A lone tryptophan sat among the loops and strands of the site examined here, on a bacterial peptide-methionine (R)-S-oxide reductase. The binder was a nanobody, numbered sequentially along its chain. Every structure and binding outcome described below was computed, not measured.

Target sequence: MREHILVPPTPTTTSSTASSSSMLFGSPSTTEIEWKNLLPPKTYHIMREAGTERPFSNPLNSEKRAGTYVSADCGEPLFRSEQKYHSGTGWPSFWAPINSEAVKLDEDTSIPFQPRTEVITSKCGGHLGHVFDDGPEPTGKRYCINGAALRFIPDPVASSTSSTIGL

Starting nanobody: QVKLEESGGGLVQAGRSLRLSCAASEHTFSFYNVGWFRQAPGKERESVAVISSSGSSTSYADSVKGRFTISRDNAKKTLYLQMNSLKPEDTAVYYCAAEDLGPTSEISWGQGTQVTVSS

Predicted starting complex, target first:
């Protein structure tokens, strides 16, 4: 029985009562009611209802820093910045996931055209987007991902350790 | 959402030809798979022909292979269907449709144009 997966504890810190739904992640046992309360409304709509994000609307489309894109639902690593590329489509695009276990690929027959391949998070089953065969080398794949389904975690930078360093 | 407007439908005698056009509103037309669908009275809407965003891949319903040709002009943002050797069975409302290549499965539909093939 798992009824309290992501209840933030009462803060014991002295400075702030930092409780933000964007700072907490769910788990595979998180219920739909819990998802709706945990996730920002747009993220919930996209990941749990397979909703639409407008092209060119998410700042991660233009994100260029080195780092890791994690899922907004369970915080699992999905893509690295080295796998991201500029597709011109208006959505974050990657030529591969961080590893073969990060995402699941399901045939999407809901479209009257040809079947498409849906990309979902492996742990929590959140909708991420679709994968296409029009991508660049080395894979030829374009993982077209809703930015609202991602959270970007920058790599530590040398400037955080010294202002005088060389790399 | 792309807006789609079909034209070129009408009444035509069996054995004749008709060319349908579909004008798209988006400068990003080249990022859409597009196609023609039709719905005859009392029947479900069915796929007629689909063409990939680049134009490199096409697909046709068996009932129209060899008679119909789908094409696109990305510079003019226009989709075409050349319909040759028309049969009364081709009578339907023809719809232009666009499937975006984004992360969410969405289809934009035109309003449809009537094609009636008389014997």
């Amino acid at each position: 029985m798992r009824e309290h997966i992501l209840v933030p504890p009462t803060p014991t810190t002295t400075s702030s009562t930092a409780s933000s739904s964007s700072m907490l992640f769910g788990s595979p046992s998180t219920t739909e009611i819990e998802w709706k309360n945990l996730l920002p409304p747009k993220t919930y709509h996209i990941m749990r209802e397979a909703g639409t994000e407008r092209p060119f609307s998410n700042p991660l489309n233009s994100e260029k820093r080195a780092g890791t894109y994690v899922s907004a639902d369970c915080g699992e690593p999905l893509f690295r910045s080295e796998q991201k590329y500029h597709s011109g489509t208006g959505w974050p695009s990657f030529w591969a996931p961080i590893n073969s276990e990060a995402v699941k690929l399901d045939e999407d027959t809901s479209i009257p055209f040809q079947p498409r391949t849906e990309v979902i998070t492996s742990k929590c089953g959140g909708h991420l987007g679709h994968v296409f065969d029009d991508g660049p080398e080395p894979t030829g794949k374009r993982y077209c991902i809703n930015g609202a389904a991602l959270r970007f975690i920058p790599d530590p930078v040398a400037s955080s350790t010294s202002s005088t360093i060389g790399l | 959402q792309v807006k789609l407007e079909e034209s070129g439908g009408g009444l035509v005698q069996a054995g004749r030809s008709l060319r349908l056009s579909c004008a798209a509103s988006e400068h990003t037309f080249s990022f859409y798979n597009v196609g023609w669908f039709r719905q005859a009275p009392g029947k479900e809407r069915e796929s007629v022909a689909v063409i990939s965003s680049s134009g490199s891949s096409t697909s046709y319903a068996d009932s129209v292979k060899g008679r119909f040709t789908i094409s696109r002009d990305n510079a003019k943002k226009t989709l075409y269907l050349q319909m040759n050797s028309l049969k009364p069975e081709d009578t339907a409302v023809y719809y232009c449709a666009a499937e975006d290549l984004g992360p969410t499965s969405e289809i934009s539909w035109g309003q449809g144009t009537q094609v009636t093939v008389s014997s």

Each step mutated the parent sequence, meaning the best design up to that point. The starting nanobody could not be placed reliably on the target, so its residues had no assignable contacts.

Step 1 introduced L101W, exchanging a CDR3 leucine for a large aromatic residue. In summary, the prediction was a setback. The binding mode remained undefined, leaving no contacts to explain the result.

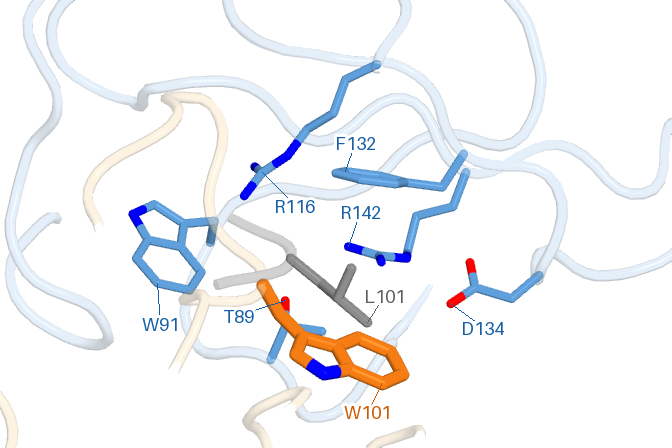
L101W near target Trp91, Phe132 and Arg142, with the old side chain gray, the new one orange and target residues blue. Only one of the repeated predictions is pictured each time, with dashes for its possible hydrogen bonds; the text counts only contacts that most of the models share.

Step 2 applied N33L+D100A+T104R, making one CDR1 position hydrophobic and CDR3 more positive. This binder was predicted to hold the target more loosely. It also lacked a reliable placement, and no single mutation could be blamed.

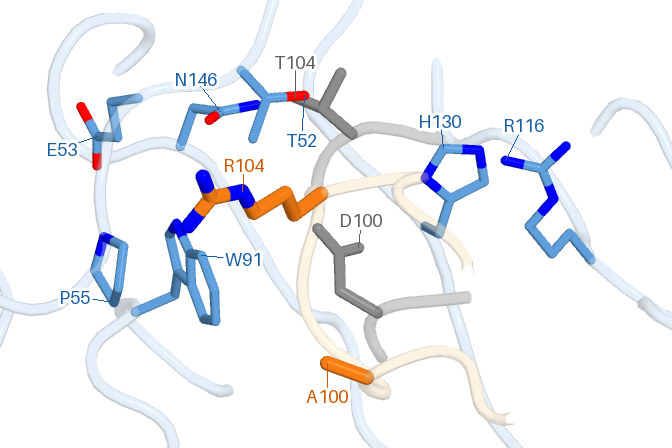
T104R and D100A with target Glu53, Trp91, Arg116 and His130.

Step 3 enlarged a small residue at the base of CDR3 with A98W. The models suggested that this rendered the nanobody less potent at binding than the parent sequence, but offered no dependable interface to show why.

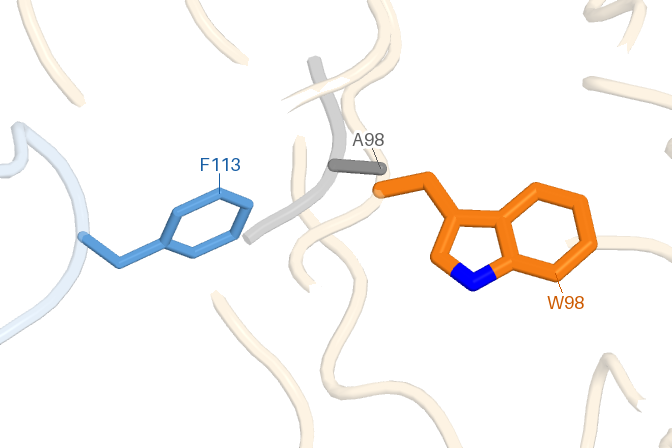
A98W with target Phe113.

Step 4, S105D, replaced a CDR3 hydroxyl with a carboxylate. Its computed effect was to weaken binding. Again no contacts could be assigned, and the starting nanobody remained the parent sequence.

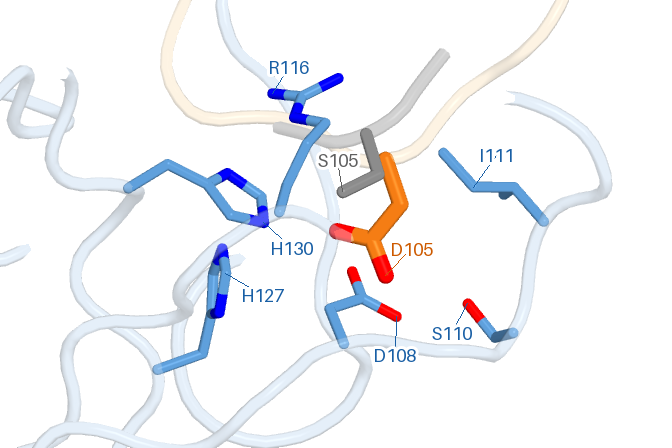
S105D with target Asp108, Ile111, Arg116 and His130.

Step 5, T104N, exchanged a branched CDR3 threonine for an amide. The predicted result was an improvement, and the mutation was carried forward. The nanobody now adopted a defined position, with Asn104 resting against target Thr52 and hydrogen bonding to target His127 and the backbone of Ala50 and Gly51. The amide probably reached polar partners that the shorter threonine could not.

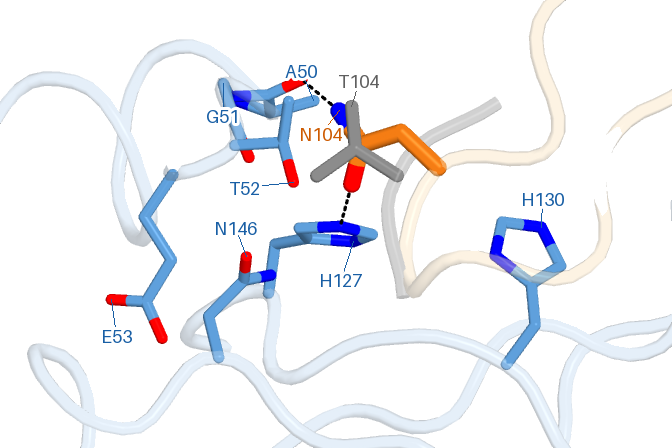
T104N with target Ala50, Gly51, Thr52 and His127.

Step 6 combined V34F+P103D+I107V. In the parent sequence, CDR1 Val34 grazed target Phe113, and CDR3 Ile107 lay against target Ile111, Pro112 and Phe113. CDR3 Pro103 nestled against target Trp91, Cys144, Ile145 and Asn146, with its backbone hydrogen bonded to target His130. This binder was predicted to bind far more loosely, and its placement became uncertain. Putting a charge in the proline's largely nonpolar niche was a plausible cause, although the mutations were not separated.

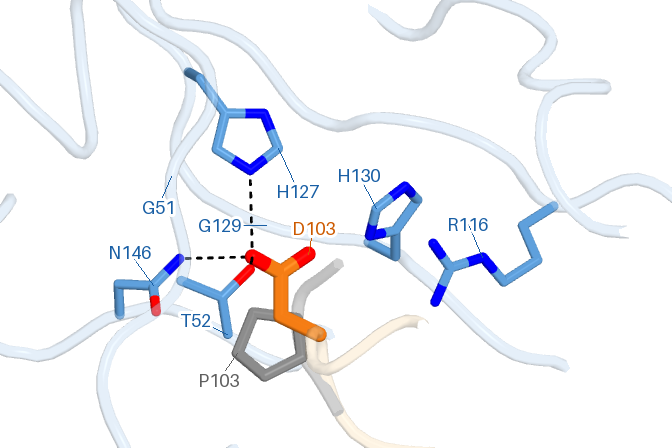
P103D with target Arg116, His127, His130 and Asn146.

Step 7 tested L101I in CDR3, where the leucine's backbone hydrogen bonded to target Arg142. The mutation was expected to render the nanobody less potent at binding. Ile101 kept that bond, while binder Ser105 traded its packing against target Arg116 for target His130. Branching nearer the backbone may have nudged the loop, but the contacts did not clearly explain the loss.

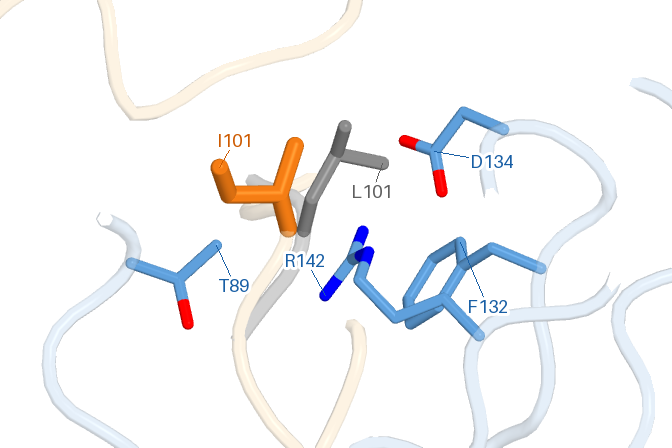
L101I with target Thr89, Phe132, Asp134 and Arg142.

Step 8, E99M, replaced a CDR3 glutamate that leaned on target Phe113 and formed a salt bridge with target Arg116. What this did in the models was weaken binding. Met99 found no lasting partner, the nanobody shifted, and its Asn33, Phe37 and Val50 all lost contact with target Phe113. The salt bridge thus seemed to help hold the binder in register around that aromatic ring.

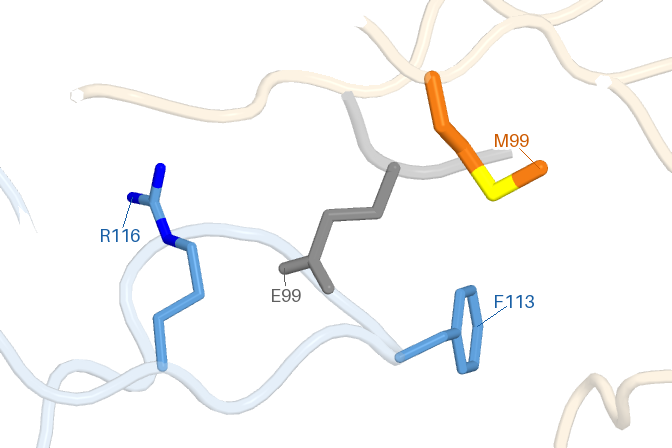
E99M with target Phe113 and Arg116.

Step 9 introduced P103N alone, at the proline lodged against target Trp91 and Cys144 through Asn146. In sum, this was a large predicted setback, and no reliable binding mode survived. Since even an uncharged replacement fared badly, the proline's nonpolar ring, its backbone rigidity or both probably mattered.

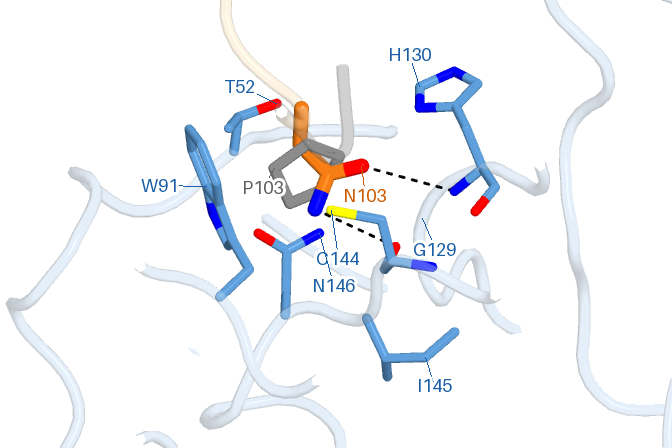
P103N with target Trp91, His130, Cys144, Ile145 and Asn146.

Step 10, N104S, shortened the residue that touched target Thr52 and hydrogen bonded to target Ala50, Gly51 and His127. The resulting binder was modelled as binding more loosely and could no longer be placed with confidence. Serine, like the original threonine, offered only a short hydroxyl side chain, suggesting that polarity without the amide's reach was insufficient. The parent sequence still carried only T104N.

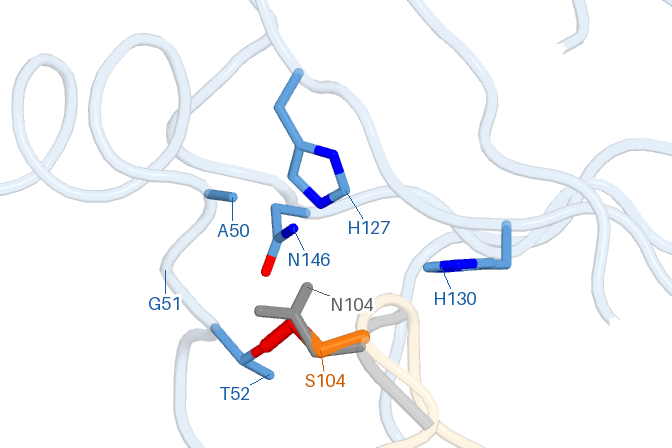
N104S with target Ala50, Gly51, Thr52 and His127.

Step 11 applied T28R+E99D+S105P. CDR1 Thr28 had no persistent contact, Glu99 engaged target Phe113 and Arg116, and Ser105 met that same arginine through packing and a backbone hydrogen bond. Together, the mutations were predicted to render the nanobody more potent at binding, and all three were retained.

Arg28 reached target Pro55 and hydrogen bonded to the backbone of target Thr89. Asp99 preserved both the salt bridge and the aromatic contact, while Pro105 settled against target Ile111 and His130. Elsewhere, binder Phe31 met target Gly88, and the backbones of binder Gly102 and Pro103 gained hydrogen bonds to target Arg116 and His127, respectively. In exchange, Pro103 lost its bond to the backbone of target His130, and Asn104 lost those to target Ala50 and Gly51. A stiffer CDR3 and a wider CDR1 footprint may have outweighed these losses, but no mutation could be credited individually.

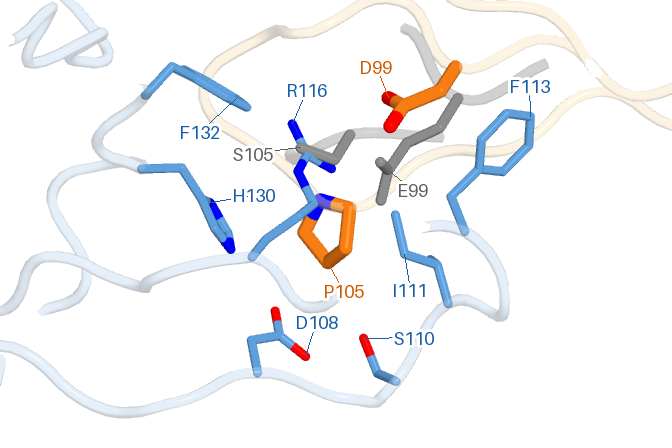
S105P and E99D with target Ile111, Phe113, Arg116 and His130.

Step 12, D100M, changed a CDR3 aspartate that only brushed target Trp91. Its modelled effect was to strengthen binding, and it joined the parent sequence. Met100 now lay against the tryptophan, whose indole ring probably suited a flexible, sulfur-containing side chain better than a carboxylate. Binder Asn104 regained its bond to the backbone of target Gly51, and Pro105 added contact with target Arg116, while binder Asn104 and Glu106 ceased to pack against target Thr52.

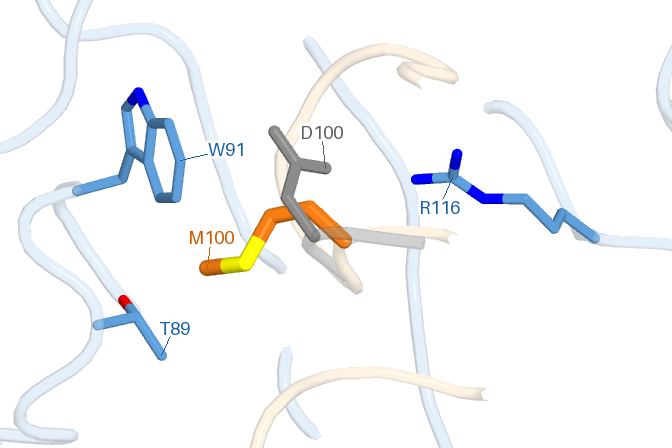
D100M with target Thr89, Trp91 and Arg116.

Step 13 combined P103T+P105Y+E106L in CDR3. Pro103 occupied its niche beside target Trp91, Pro105 contacted target Ile111, Arg116 and His130, and Glu106 skimmed target Thr52 and Arg116. The prediction amounted to a large setback, with no trustworthy placement. Removing both prolines may have cost the loop its shape, in keeping with the earlier Pro103 replacements, though the individual effects were unresolved.

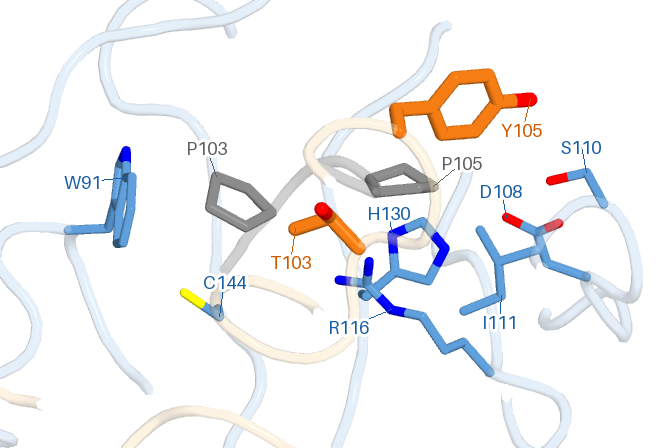
P103T and P105Y, with the variant laid onto the earlier design's pose, near target Trp91, Ile111, Arg116 and His130.

Step 14, G102D, added an acidic side chain to the CDR3 glycine whose backbone hydrogen bonded to target Arg116. This binder was computed to bind far more loosely and lost its defined position. Despite the nearby positive charge, there may have been no room for a side chain, or the turn may have required backbone angles that favor glycine.

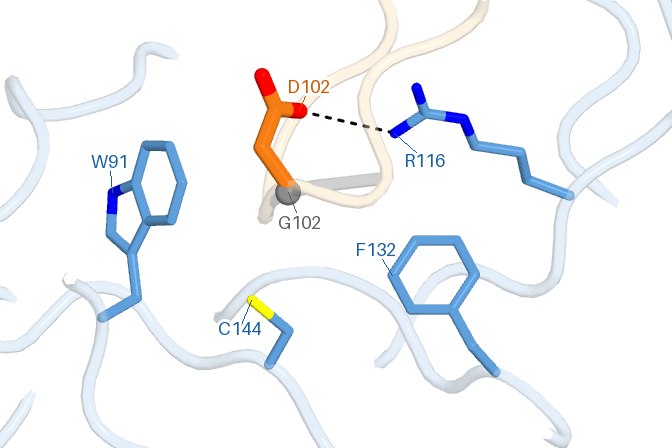
G102D with target Trp91, Arg116, Phe132 and Cys144.

Step 15 applied V34I+N104S+P105M. Val34 lightly touched target Phe113, Asn104 hydrogen bonded to target Gly51, Arg116, His127 and Asn146, and Pro105 rested on target Ile111, Arg116 and His130. The mutations were predicted to render the nanobody far less potent at binding than the parent sequence.

Ile34 remained a marginal contact. Ser104 touched target Thr52 but, of the earlier hydrogen bonds, kept only the one from its backbone to target Arg116. Met105 lay against target Asp108 and His130, and binder Glu106 gained a hydrogen bond to target Thr52. Loss of the amide probably contributed, as in step 10, and loss of the proline may have compounded it.

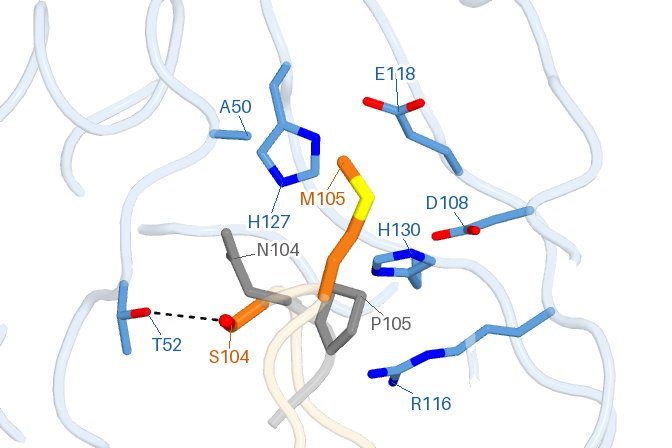
N104S and P105M with target Thr52, Asp108, Arg116, His127 and His130.

The best design overall came from step 12 and carried T28R+E99D+D100M+T104N+S105P. It was predicted to bind far better than the starting nanobody, with moderate confidence in the modelled interface.

Final nanobody: QVKLEESGGGLVQAGRSLRLSCAASEHRFSFYNVGWFRQAPGKERESVAVISSSGSSTSYADSVKGRFTISRDNAKKTLYLQMNSLKPEDTAVYYCAADMLGPNPEISWGQGTQVTVSS

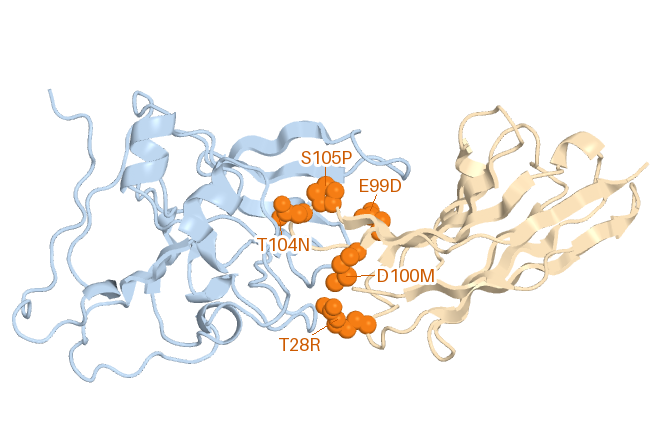
The whole final complex, with the target pale blue, the binder pale orange and side chains that differ from the start as orange spheres.

Taken together, the predictions favored an interface carried by binder residues 99 to 105 of CDR3. They preferred an acid at 99 to pair with target Arg116, methionine at 100 against target Trp91, and leucine at 101 beside target Phe132 and Arg142. Glycine at 102 and proline at 103 appeared to fit the loop against target Trp91 and Cys144, while asparagine at 104 supplied an amide for target Gly51, His127 and Asn146. Arg28, Asp99 and Pro105 were favored as a set. A second patch, less directly tested, gathered binder Asn33, Phe37, Val50, Ala97, Ile107 and Trp109 around the target's hydrophobic Ile111 to Phe113 loop. The predictions argued against removing the charge at 99, placing tryptophan at 98 or 101 or isoleucine at 101, and shortening the side chain at 104. The largest computed penalties from single mutations came from replacing the binder's Gly102 or Pro103.